Scientist: How does an antibody grip a surface where acidic and basic side chains sit among small hydrophobic patches? That is the problem at this site on a cyanobacterial phosphatase.

The target sequence: MAQIYNFLQLEDDIATAGQPTEAQFAAIQAAGYHVVINLAPPSSTNALPNEQALVEAQGMTYVHIPVLWEEPTLADVQQFFGILQAYAETPVFIHCAKNMRVSAFMYLYRRLCEGVDETVAKRALHAMWVPNDRWQTFIEQVVQYYQQH

The starting Fv, numbered sequentially along each chain rather than by an antibody scheme: VH: EVQLQESGPSLVKPSQTLSLTCSVTGDSFTSNLISWIRKFPGNKLEYMGYISGEGDTEYHPSLKSRISITRDTSKNQYYLQLNSVTTEDTATYYCASGPFDVWGAGTTVTVSS VL: DIVLTQSPATLSVTPGDSVSLSCRASQSVRSHLHWYQQKSHESPRLLIKYRSDSMSGIPSRFSGSGSGTDFTLSINSVETEDFGMYFCQQEYHAILTFGGGTKLEIK

Modelled complex:
């Protein structure tokens, strides 16, 4: 598990990472994960065109929420939150290309859904990257939306 | 594997600046958030703050006026500076990786005249 | 600041005993509570994240449970290598805080 690119466990029974290799899905299943969520679009670096089949061959559930690097959306976040809440009692493995999209989406989830303090959630995000101007603006817009609704 | 090692003086006089170095060896340090934690006599642990790989810092509010955490990426070294120390800053100082899964060995600093 | 109160402060046991170490938070930390072991002359070692998730290489005799304000680290059949300090730490409220520790020592 720790050998998976940019691996980080962030919540109870939630692991996050960059793109696993084809062979690593067996290790993910063996570690007890039942659901794989992929936030990388098919055009991402090292994307596996057959990933759904690889995941399902291990007996795991595959969920694909392609998040455009240049244009993440509130709808992407809402879908992501809904999937995590639906699988709240199940070990979940979440990945994109480099764990940059995932760490930003987990920051939002931890802060907005789990009630984790903003500075604590930010520390975990900063362990992976400091969001660029586009992603910082997106994060702030999502936070504003949830604080108004 | 990533390894962390703290270094610096073992004795500092009151009102002086405590300066410590955390040296990182092993794998490429790209995840690269380093935190400082200290353990007081009596076994109380205190989180002090962090520096990210891009140089962003966060500090414990009680230390914010006296603390500086910096880095030199070319040397894989991280620095803690604590100004205006008192005997209450006597502690063992640790650096740790971002998720606190790897800790340095610690360095004990005594603040005494 | 959130206060984490660990009890007992010292626990004297014979190898083979099973024990429970308590950590109580002054406010809810939900599941965001971690456990560390620190043996004499060593740095802290992360044992358990998020109340119950064991780190790689941690013996199965260690387990964690609880939620909200009350958390327990259990050690089934203590071994001689287990003696030392145990700390809880919260990662939910703004200032990351540690408990005062429980010393596990040989009777």
């Amino acid at each position: 598990m720790a050998q998976i690119y940019n691996f980080l466990q962030l919540e109870d029974d939630i692991a996050t990472a960059g793109q696993p290799t084809e062979a690593q899905f067996a290790a993910i299943q063996a570690a007890g994960y039942h659901v794989v969520i992929n936030l990388a679009p098919p055009s991402s670096t090292n994307a596996l065109p057959n990933e759904q089949a690889l995941v399902e061959a291990q007996g795991m559930t595959y969920v694909h929420i392609p998040v455009l690097w240049e244009e993440p959306t509130l709808a992407d976040v809402q879908q992501f939150f809904g999937i995590l809440q639906a699988y709240a009692e199940t070990p979940v493995f979440i990945h994109c290309a480099k764990n940059m999209r995932v760490s930003a989406f987990m920051y939002l989830y931890r802060r907005l859904c789990e009630g984790v303090d903003e500075t604590v959630a930010k520390r975990a995000l900063h362990a992976m990257w400091v969001p660029n101007d586009r992603w910082q603006t997106f994060i702030e817009q999502v936070v504003q939306y949830y604080q108004q609704h | 594997e990533v390894q962390l090692q703290e270094s610096g003086p073992s004795l500092v006089k009151p009102s002086q600046t405590l300066s410590l170095t955390c040296s990182v060896t092993g794998d490429s340090f790209t995840s690269n958030l380093i935190s400082w934690i200290r353990k007081f006599p009596g076994n109380k642990l205190e989180y002090m703050g962090y520096i990210s790989g891009e140089g962003d810092t966060e500090y414990h509010p009680s230390l914010k006026s006296r603390i500086s955490i910096t880095r030199d990426t070319s040397k894989n070294q991280y620095y803690l500076q604590l100004n205006s120390v008192t005997t209450e800053d006597t502690a063992t100082y640790y650096c740790a990786s971002g998720p606190f899964d790897v800790w340095g060995a610690g360095t004990t600093v005594t603040v005494s005249s | 600041d959130i206060v984490l109160t660990q009890s007992p402060a010292t626990l004297s046991v014979t190898p083979g005993d099973s024990v429970s170490l308590s950590c109580r938070a002054s406010q809810s930390v939900r599941s965001h509570l971690h456990w560390y072991q620190q043996k004499s002359h060593e740095s802290p070692r992360l044992l358990i994240k998020y109340r119950s998730d064991s780190m790689s290489g941690i013996p199965s005799r260690f387990s964690g449970s609880g939620s909200g304000t009350d958390f327990t680290l259990s050690i089934n059949s203590v071994e001689t290598e287990d003696f030392g300090m145990y700390f809880c730490q919260q990662e939910y409220h703004a200032i990351l805080t540690f408990g005062g520790g429980t010393k596990l020592e040989i009777k």

Colleague: Every structure and outcome here is computed, with nothing measured at the bench. The heavy chain starts around the target's helical R123, H126 and A127. The light chain covers target Q9 to D12 and E114 to V120. The starting design is our reference.

Scientist: Summarise the predicted binding consequence of heavy-chain L33V with light-chain L96I.

Colleague: Greatly reduced binding is predicted. Both leucines lie against target R123, with L33 also reaching H126 and A127, and L96 reaching V120. The mutant cannot be placed reliably. Branching nearer the backbone may spoil the fit at either position.

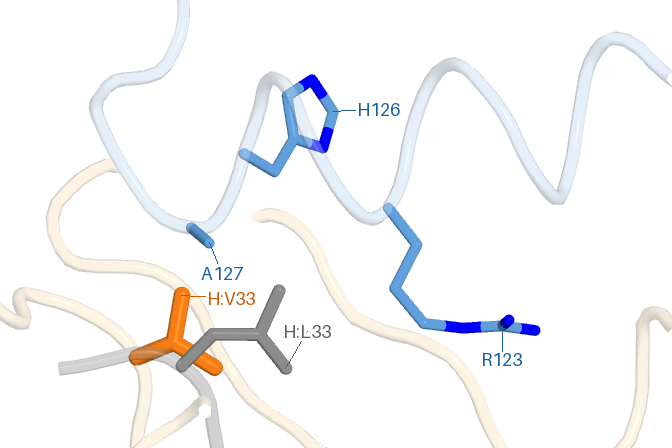
Heavy-chain L33V by target R123, H126 and A127, with the old side chain gray, the new orange and the target blue. Only one of the repeated predictions is pictured each time, with dashes for its possible hydrogen bonds; the text goes by what most predictions agree on, which may be fewer bonds.

Scientist: Is the modelled binding tighter or looser after heavy-chain S52K and light-chain A94L?

Colleague: Much looser, by prediction, with no dependable pose. S52 in CDR-H2 grazes target H126 and V130, while A94 in CDR-L3 rests on D117. Either spot may lack room for a long side chain.

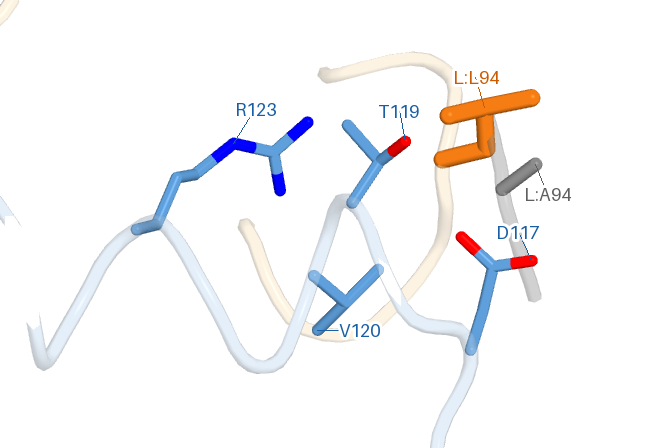
Light-chain A94L by target D117, T119, V120 and R123.

Scientist: Do heavy-chain S52N and light-chain R30K improve predicted binding?

Colleague: No, predicted binding is far worse, and the pose is uncertain. R30 in CDR-L1 forms a salt bridge with target E114. Lysine keeps the charge but lacks arginine's broad hydrogen-bonding tip, though the bulkier N52 could equally be responsible.

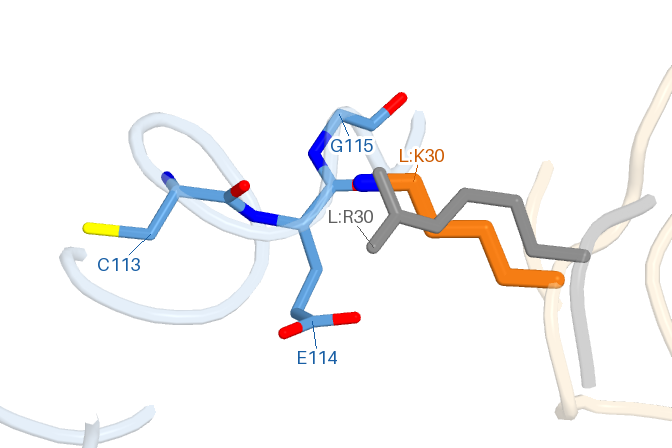
Light-chain R30K, overlaid on the earlier pose, by target C113, E114 and G115.

Scientist: Would heavy-chain F100L with light-chain R30S and H93S be predicted to bind more weakly than the reference, or more strongly?

Colleague: Much weaker binding is expected. F100 touches target R123, H93 skims D117 and V120, and serine cannot replace R30's salt bridge. With no trustworthy pose, these effects cannot be separated.

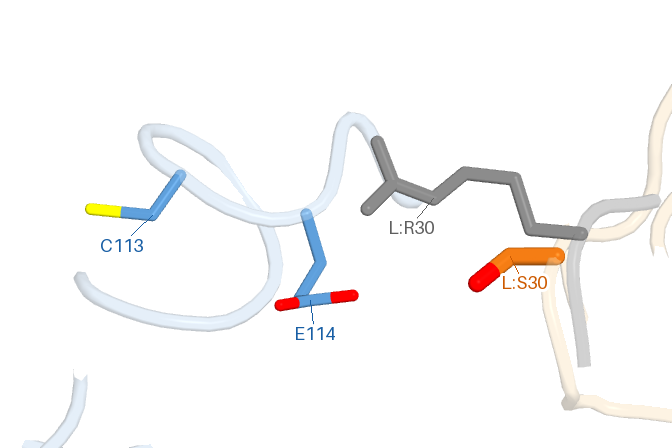
Light-chain R30S, overlaid on the earlier pose, by target C113 and E114.

Scientist: Summarise the effect of heavy-chain S31D with light-chain E91T and Y92R.

Colleague: Sharply reduced binding is expected, and no clear pose emerges. Y92 lies along target G115 and V116 and hydrogen-bonds to that loop's backbone, a fit arginine may not reproduce. E91T also removes a negative charge near target R110 and R123. S31 only brushes A127.

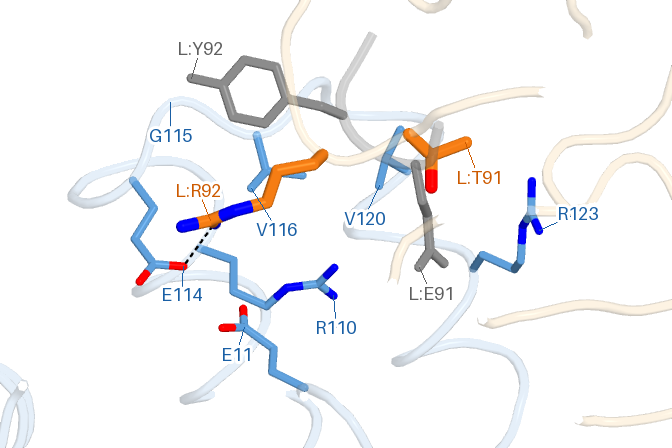
Light-chain Y92R and E91T by target E11, R110, E114, G115, V116, V120 and R123.

Scientist: Is the prediction tighter or looser with heavy-chain P99L and light-chain H32Y?

Colleague: Tighter, in the model, so this mutant becomes the reference. In CDR-H3, proline hardly reaches target L8, whereas leucine nestles against L8, R123 and A124. Y32 keeps histidine's hydrogen bond to target E11 and its contact with V116, and light-chain Y92 now touches E114. Heavy-chain S35 and G98 lose hydrogen bonds to R123. Added nonpolar contact plausibly outweighs that, though neither change is tested alone.

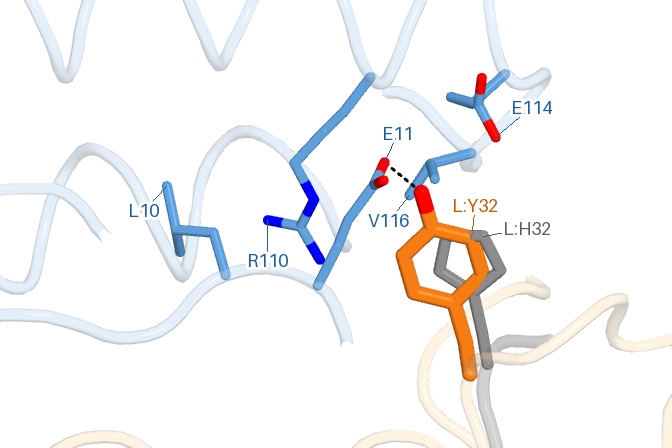
Light-chain H32Y by target L10, E11, R110, E114 and V116.

Scientist: Is computed binding better with heavy-chain E54D and D56E plus light-chain R30S?

Colleague: No, it is predicted to be worse. The shorter D54 still touches target V130 but loses the hydrogen bond to its backbone, and S30 gives up the E114 salt bridge. E56 adds contact with H126, while heavy-chain E58 loses its close fit against K122. The polar partnerships seem to need long side chains.

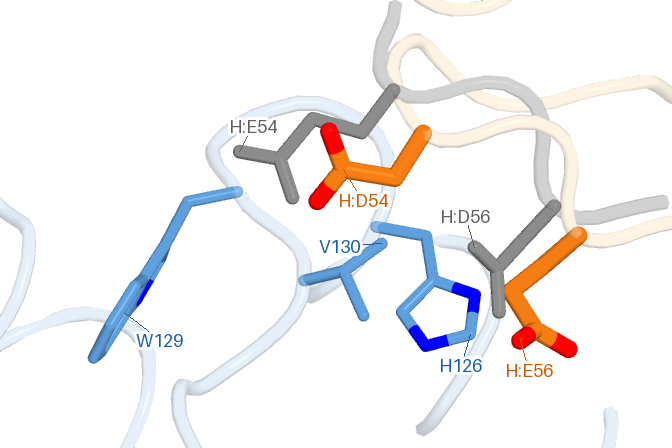
Heavy-chain E54D and D56E by target H126, W129 and V130.

Scientist: Would heavy-chain S31V and S52D weaken or strengthen predicted binding?

Colleague: They are expected to weaken it greatly. Position 31 has no lasting contact either way. D52 gains a salt bridge with target K122, and heavy-chain N32 and S35 gain hydrogen bonds. But heavy-chain Y50 lets go of H126, and L33 of A127. The new pairing may pull the heavy chain out of its seat.

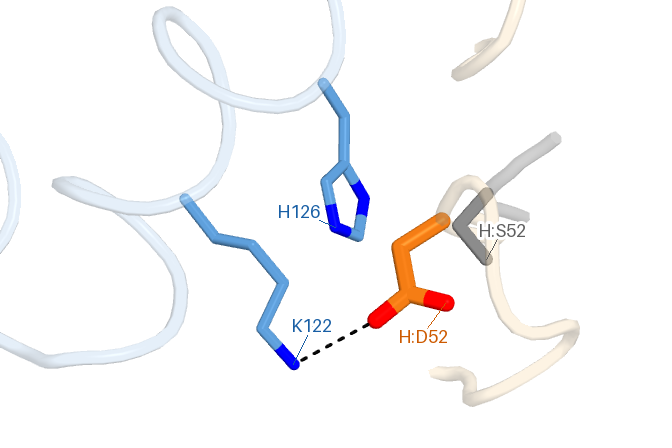
Heavy-chain S52D by target K122 and H126, with the old binder overlaid on the new pose.

Scientist: Summarise the outcome of heavy-chain S52D and L99M with light-chain D53I.

Colleague: Greatly reduced binding is predicted. M99 trades target L8 for A127, and I53 swaps a hydrogen bond to Q9 for contact with Q9 and D12. D52 again pairs with K122, and the same heavy-chain Y50 and L33 contacts vanish. That repetition casts suspicion on S52D.

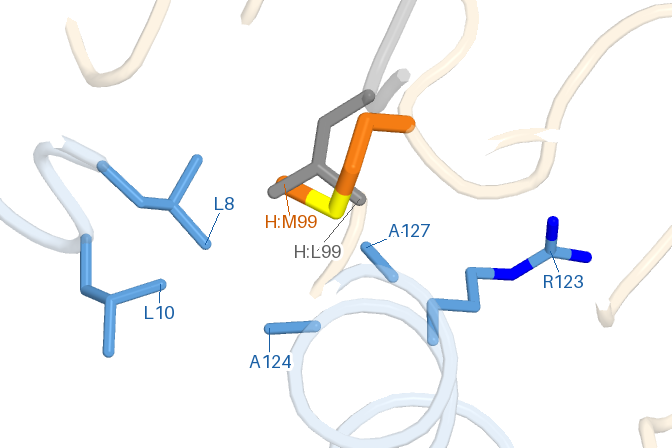
Heavy-chain L99M by target L8, L10, R123, A124 and A127.

Scientist: Is the modelled binding tighter or looser after heavy-chain L33F with light-chain Y32V and A94P?

Colleague: Far looser, by prediction, and the pose is unresolved. Valine cannot make Y32's hydrogen bond to target E11. Phenylalanine may crowd the helix at H126, and proline may distort CDR-L3 beside D117.

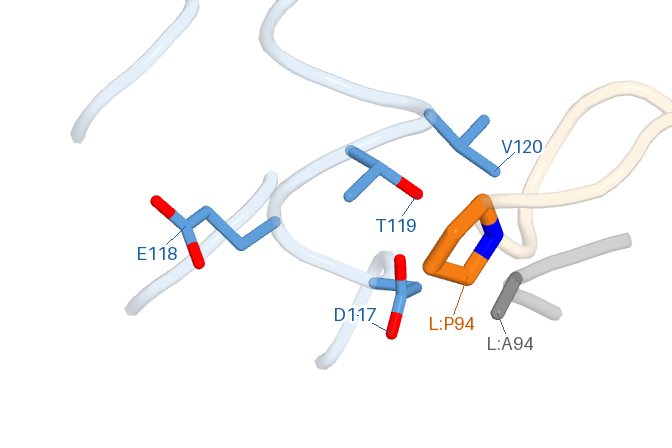
Light-chain A94P, overlaid on the earlier pose, by target D117, E118, T119 and V120.

Scientist: Do heavy-chain T30N and D56V with light-chain D53V help?

Colleague: Yes, predicted binding goes up, making this the new reference. V53 in CDR-L2 gives up a hydrogen bond to target Q9 but rests against Q9 and D12, much as isoleucine does. Removing an acid near D12 and D13 may ease repulsion. V56 gives V130 a nonpolar neighbour, while position 30 stays clear of the target. Heavy-chain E54 gains contact with W129 and L99 with A127, although E58 loses its K122 salt bridge. No single change can take the credit.

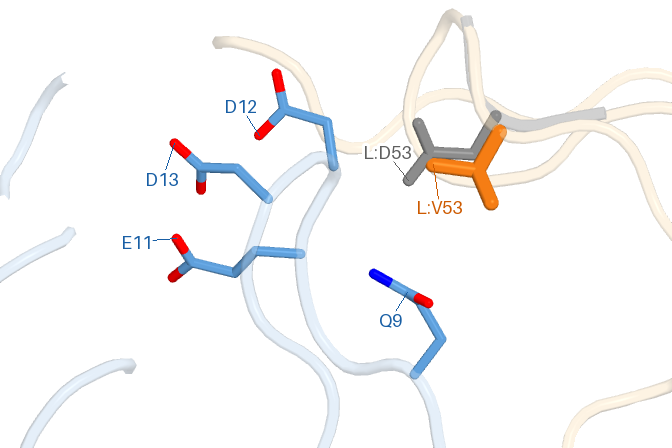
Light-chain D53V by target Q9, E11, D12 and D13.

Scientist: Would the mutant with heavy-chain Y50K and F100M be expected to bind more weakly or more strongly?

Colleague: Much more weakly, the model predicts, with no reliable placement. Y50 lies against target R123 and hydrogen-bonds to H126. Lysine removes the ring and brings positive charge to a basic stretch. F100 only grazes R123 by now, but may support its own loop.

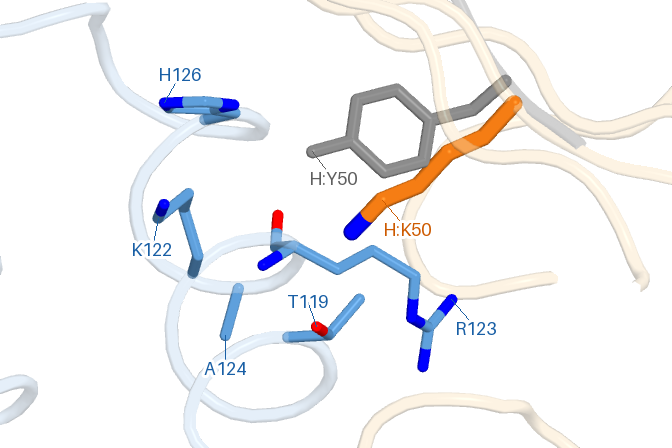
Heavy-chain Y50K, overlaid on the earlier pose, by target T119, K122, R123, A124 and H126.

Scientist: Summarise the consequence of heavy-chain L33R with light-chain S52Q.

Colleague: Heavily reduced binding is predicted, without a settled pose. L33 covers target H126 and A127, while this S52 merely skims D12. Valine, phenylalanine and arginine at 33 all appear in poor mutants, suggesting leucine's shape matters, though each comes with other changes.

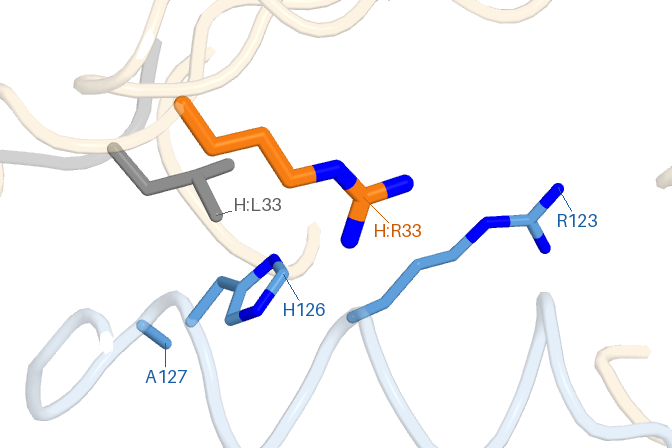
Heavy-chain L33R by target R123, H126 and A127.

Scientist: Is the prediction tighter or looser with heavy-chain L99R and light-chain L96Y?

Colleague: Much looser, in the model, and the pose is doubtful. Arginine would bring charge into the largely nonpolar patch L99 fills, right beside target R123. Tyrosine may be too large for L96's place against V120.

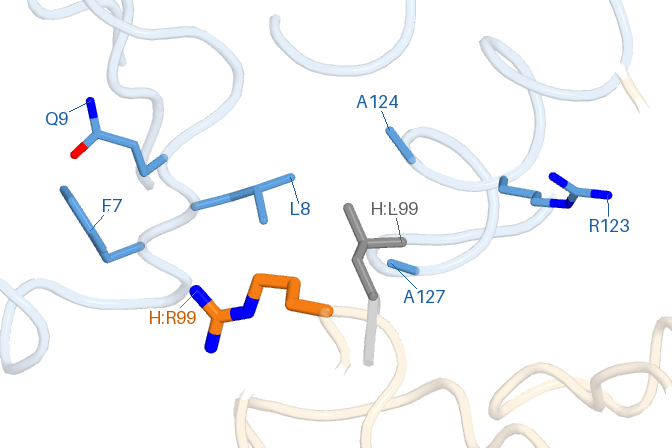
Heavy-chain L99R by target F7, L8, Q9, R123, A124 and A127.

Scientist: Is heavy-chain S52H with light-chain L96Q predicted to bind better?

Colleague: No, it is expected to bind far worse. H52 reaches target V130, but heavy-chain E54 loses W129 and its bond to the V130 backbone. Polar Q96 leaves V120 and scarcely meets R123, and light-chain E91 loses a salt bridge with R110. Crowding at 52 and lost hydrophobic contact at 96 could both contribute.

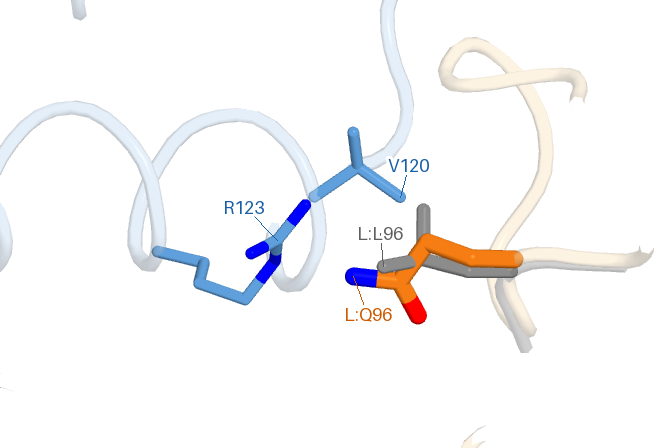
Light-chain L96Q by target V120 and R123.

Scientist: Would predicted binding be weaker or stronger with heavy-chain E54T and light-chain A94G?

Colleague: Much weaker, as modelled. Threonine loses E54's hold on target W129 and V130. Glycine replaces alanine's contact with D117 by a backbone hydrogen bond. Light-chain Y32 gains a bond to E114, but light-chain K49 slips from Q9 and E91's bridge to R110 breaks. Reach at 54 again seems important.

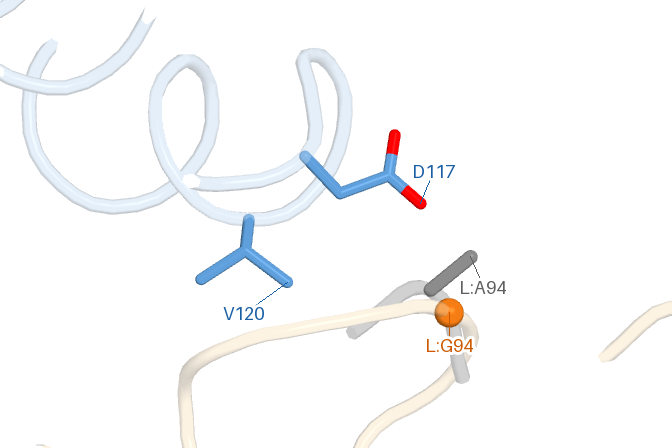
Light-chain A94G by target D117 and V120.

Scientist: Summarise the effect of heavy-chain V56W and E58D.

Colleague: Predicted binding is essentially unaltered, so the reference stays. Tryptophan keeps target V130 and adds H126, while either acid at 58 only brushes T119. This edge seems to tolerate bulk without rewarding it.

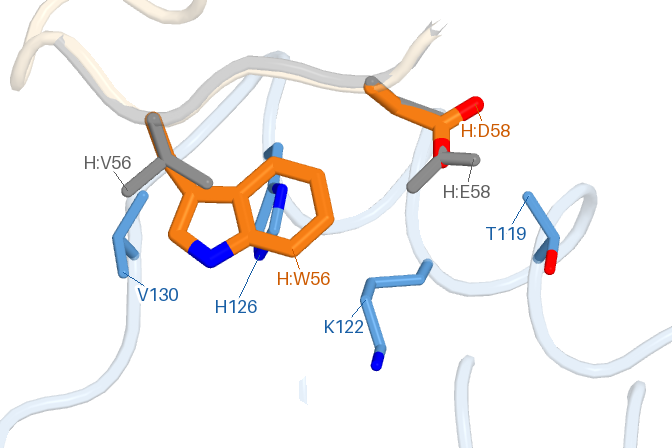
Heavy-chain V56W and E58D by target T119, K122, H126 and V130.

Scientist: Which design comes out best overall?

Colleague: The one carrying heavy-chain T30N, D56V and P99L with light-chain H32Y and D53V. Its interface is modelled with confidence, and its predicted binding is far better than the start's.

Its sequence: VH: EVQLQESGPSLVKPSQTLSLTCSVTGDSFNSNLISWIRKFPGNKLEYMGYISGEGVTEYHPSLKSRISITRDTSKNQYYLQLNSVTTEDTATYYCASGLFDVWGAGTTVTVSS VL: DIVLTQSPATLSVTPGDSVSLSCRASQSVRSYLHWYQQKSHESPRLLIKYRSVSMSGIPSRFSGSGSGTDFTLSINSVETEDFGMYFCQQEYHAILTFGGGTKLEIK

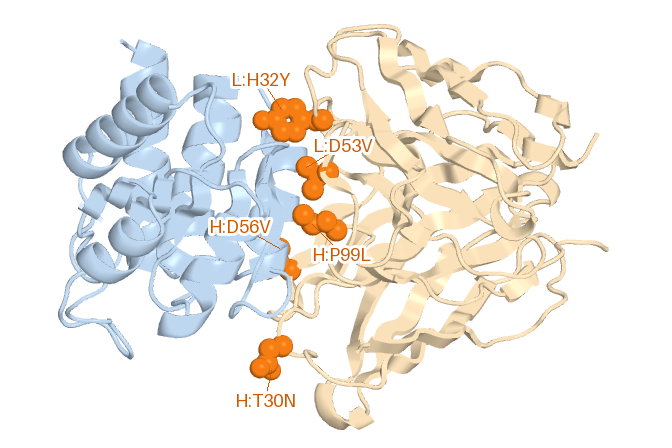
The final complex, with the target pale blue, the binder pale orange and side chains that differ from the start as orange spheres.

Scientist: So what does this target want from a binder?

Colleague: The predictions favor fitted nonpolar side chains along its helix: heavy-chain L99 against target L8, R123, A124 and A127, heavy-chain L33 against H126 and A127, and light-chain L96 against V120. They favor tyrosines that combine surface contact with hydrogen bonding: heavy-chain Y50 at H126, and light-chain Y32 at E11, Y50 along Q9 to D12, and Y92 on the E114 to D117 loop.

Around these, they favor long polar side chains, with heavy-chain E54 reaching the V130 backbone and light-chain R30, R51 and E91 pairing with E114, D12 and R110/R123 respectively. Valine suits light-chain 53 and heavy-chain 56 better than the original acids appear to.

They disfavor positive charge near target R123, enlarging heavy-chain S52, replacing light-chain A94, and gaining a salt bridge at the expense of the H126 contacts. Since the changes always come in groups, each single-position preference remains an inference.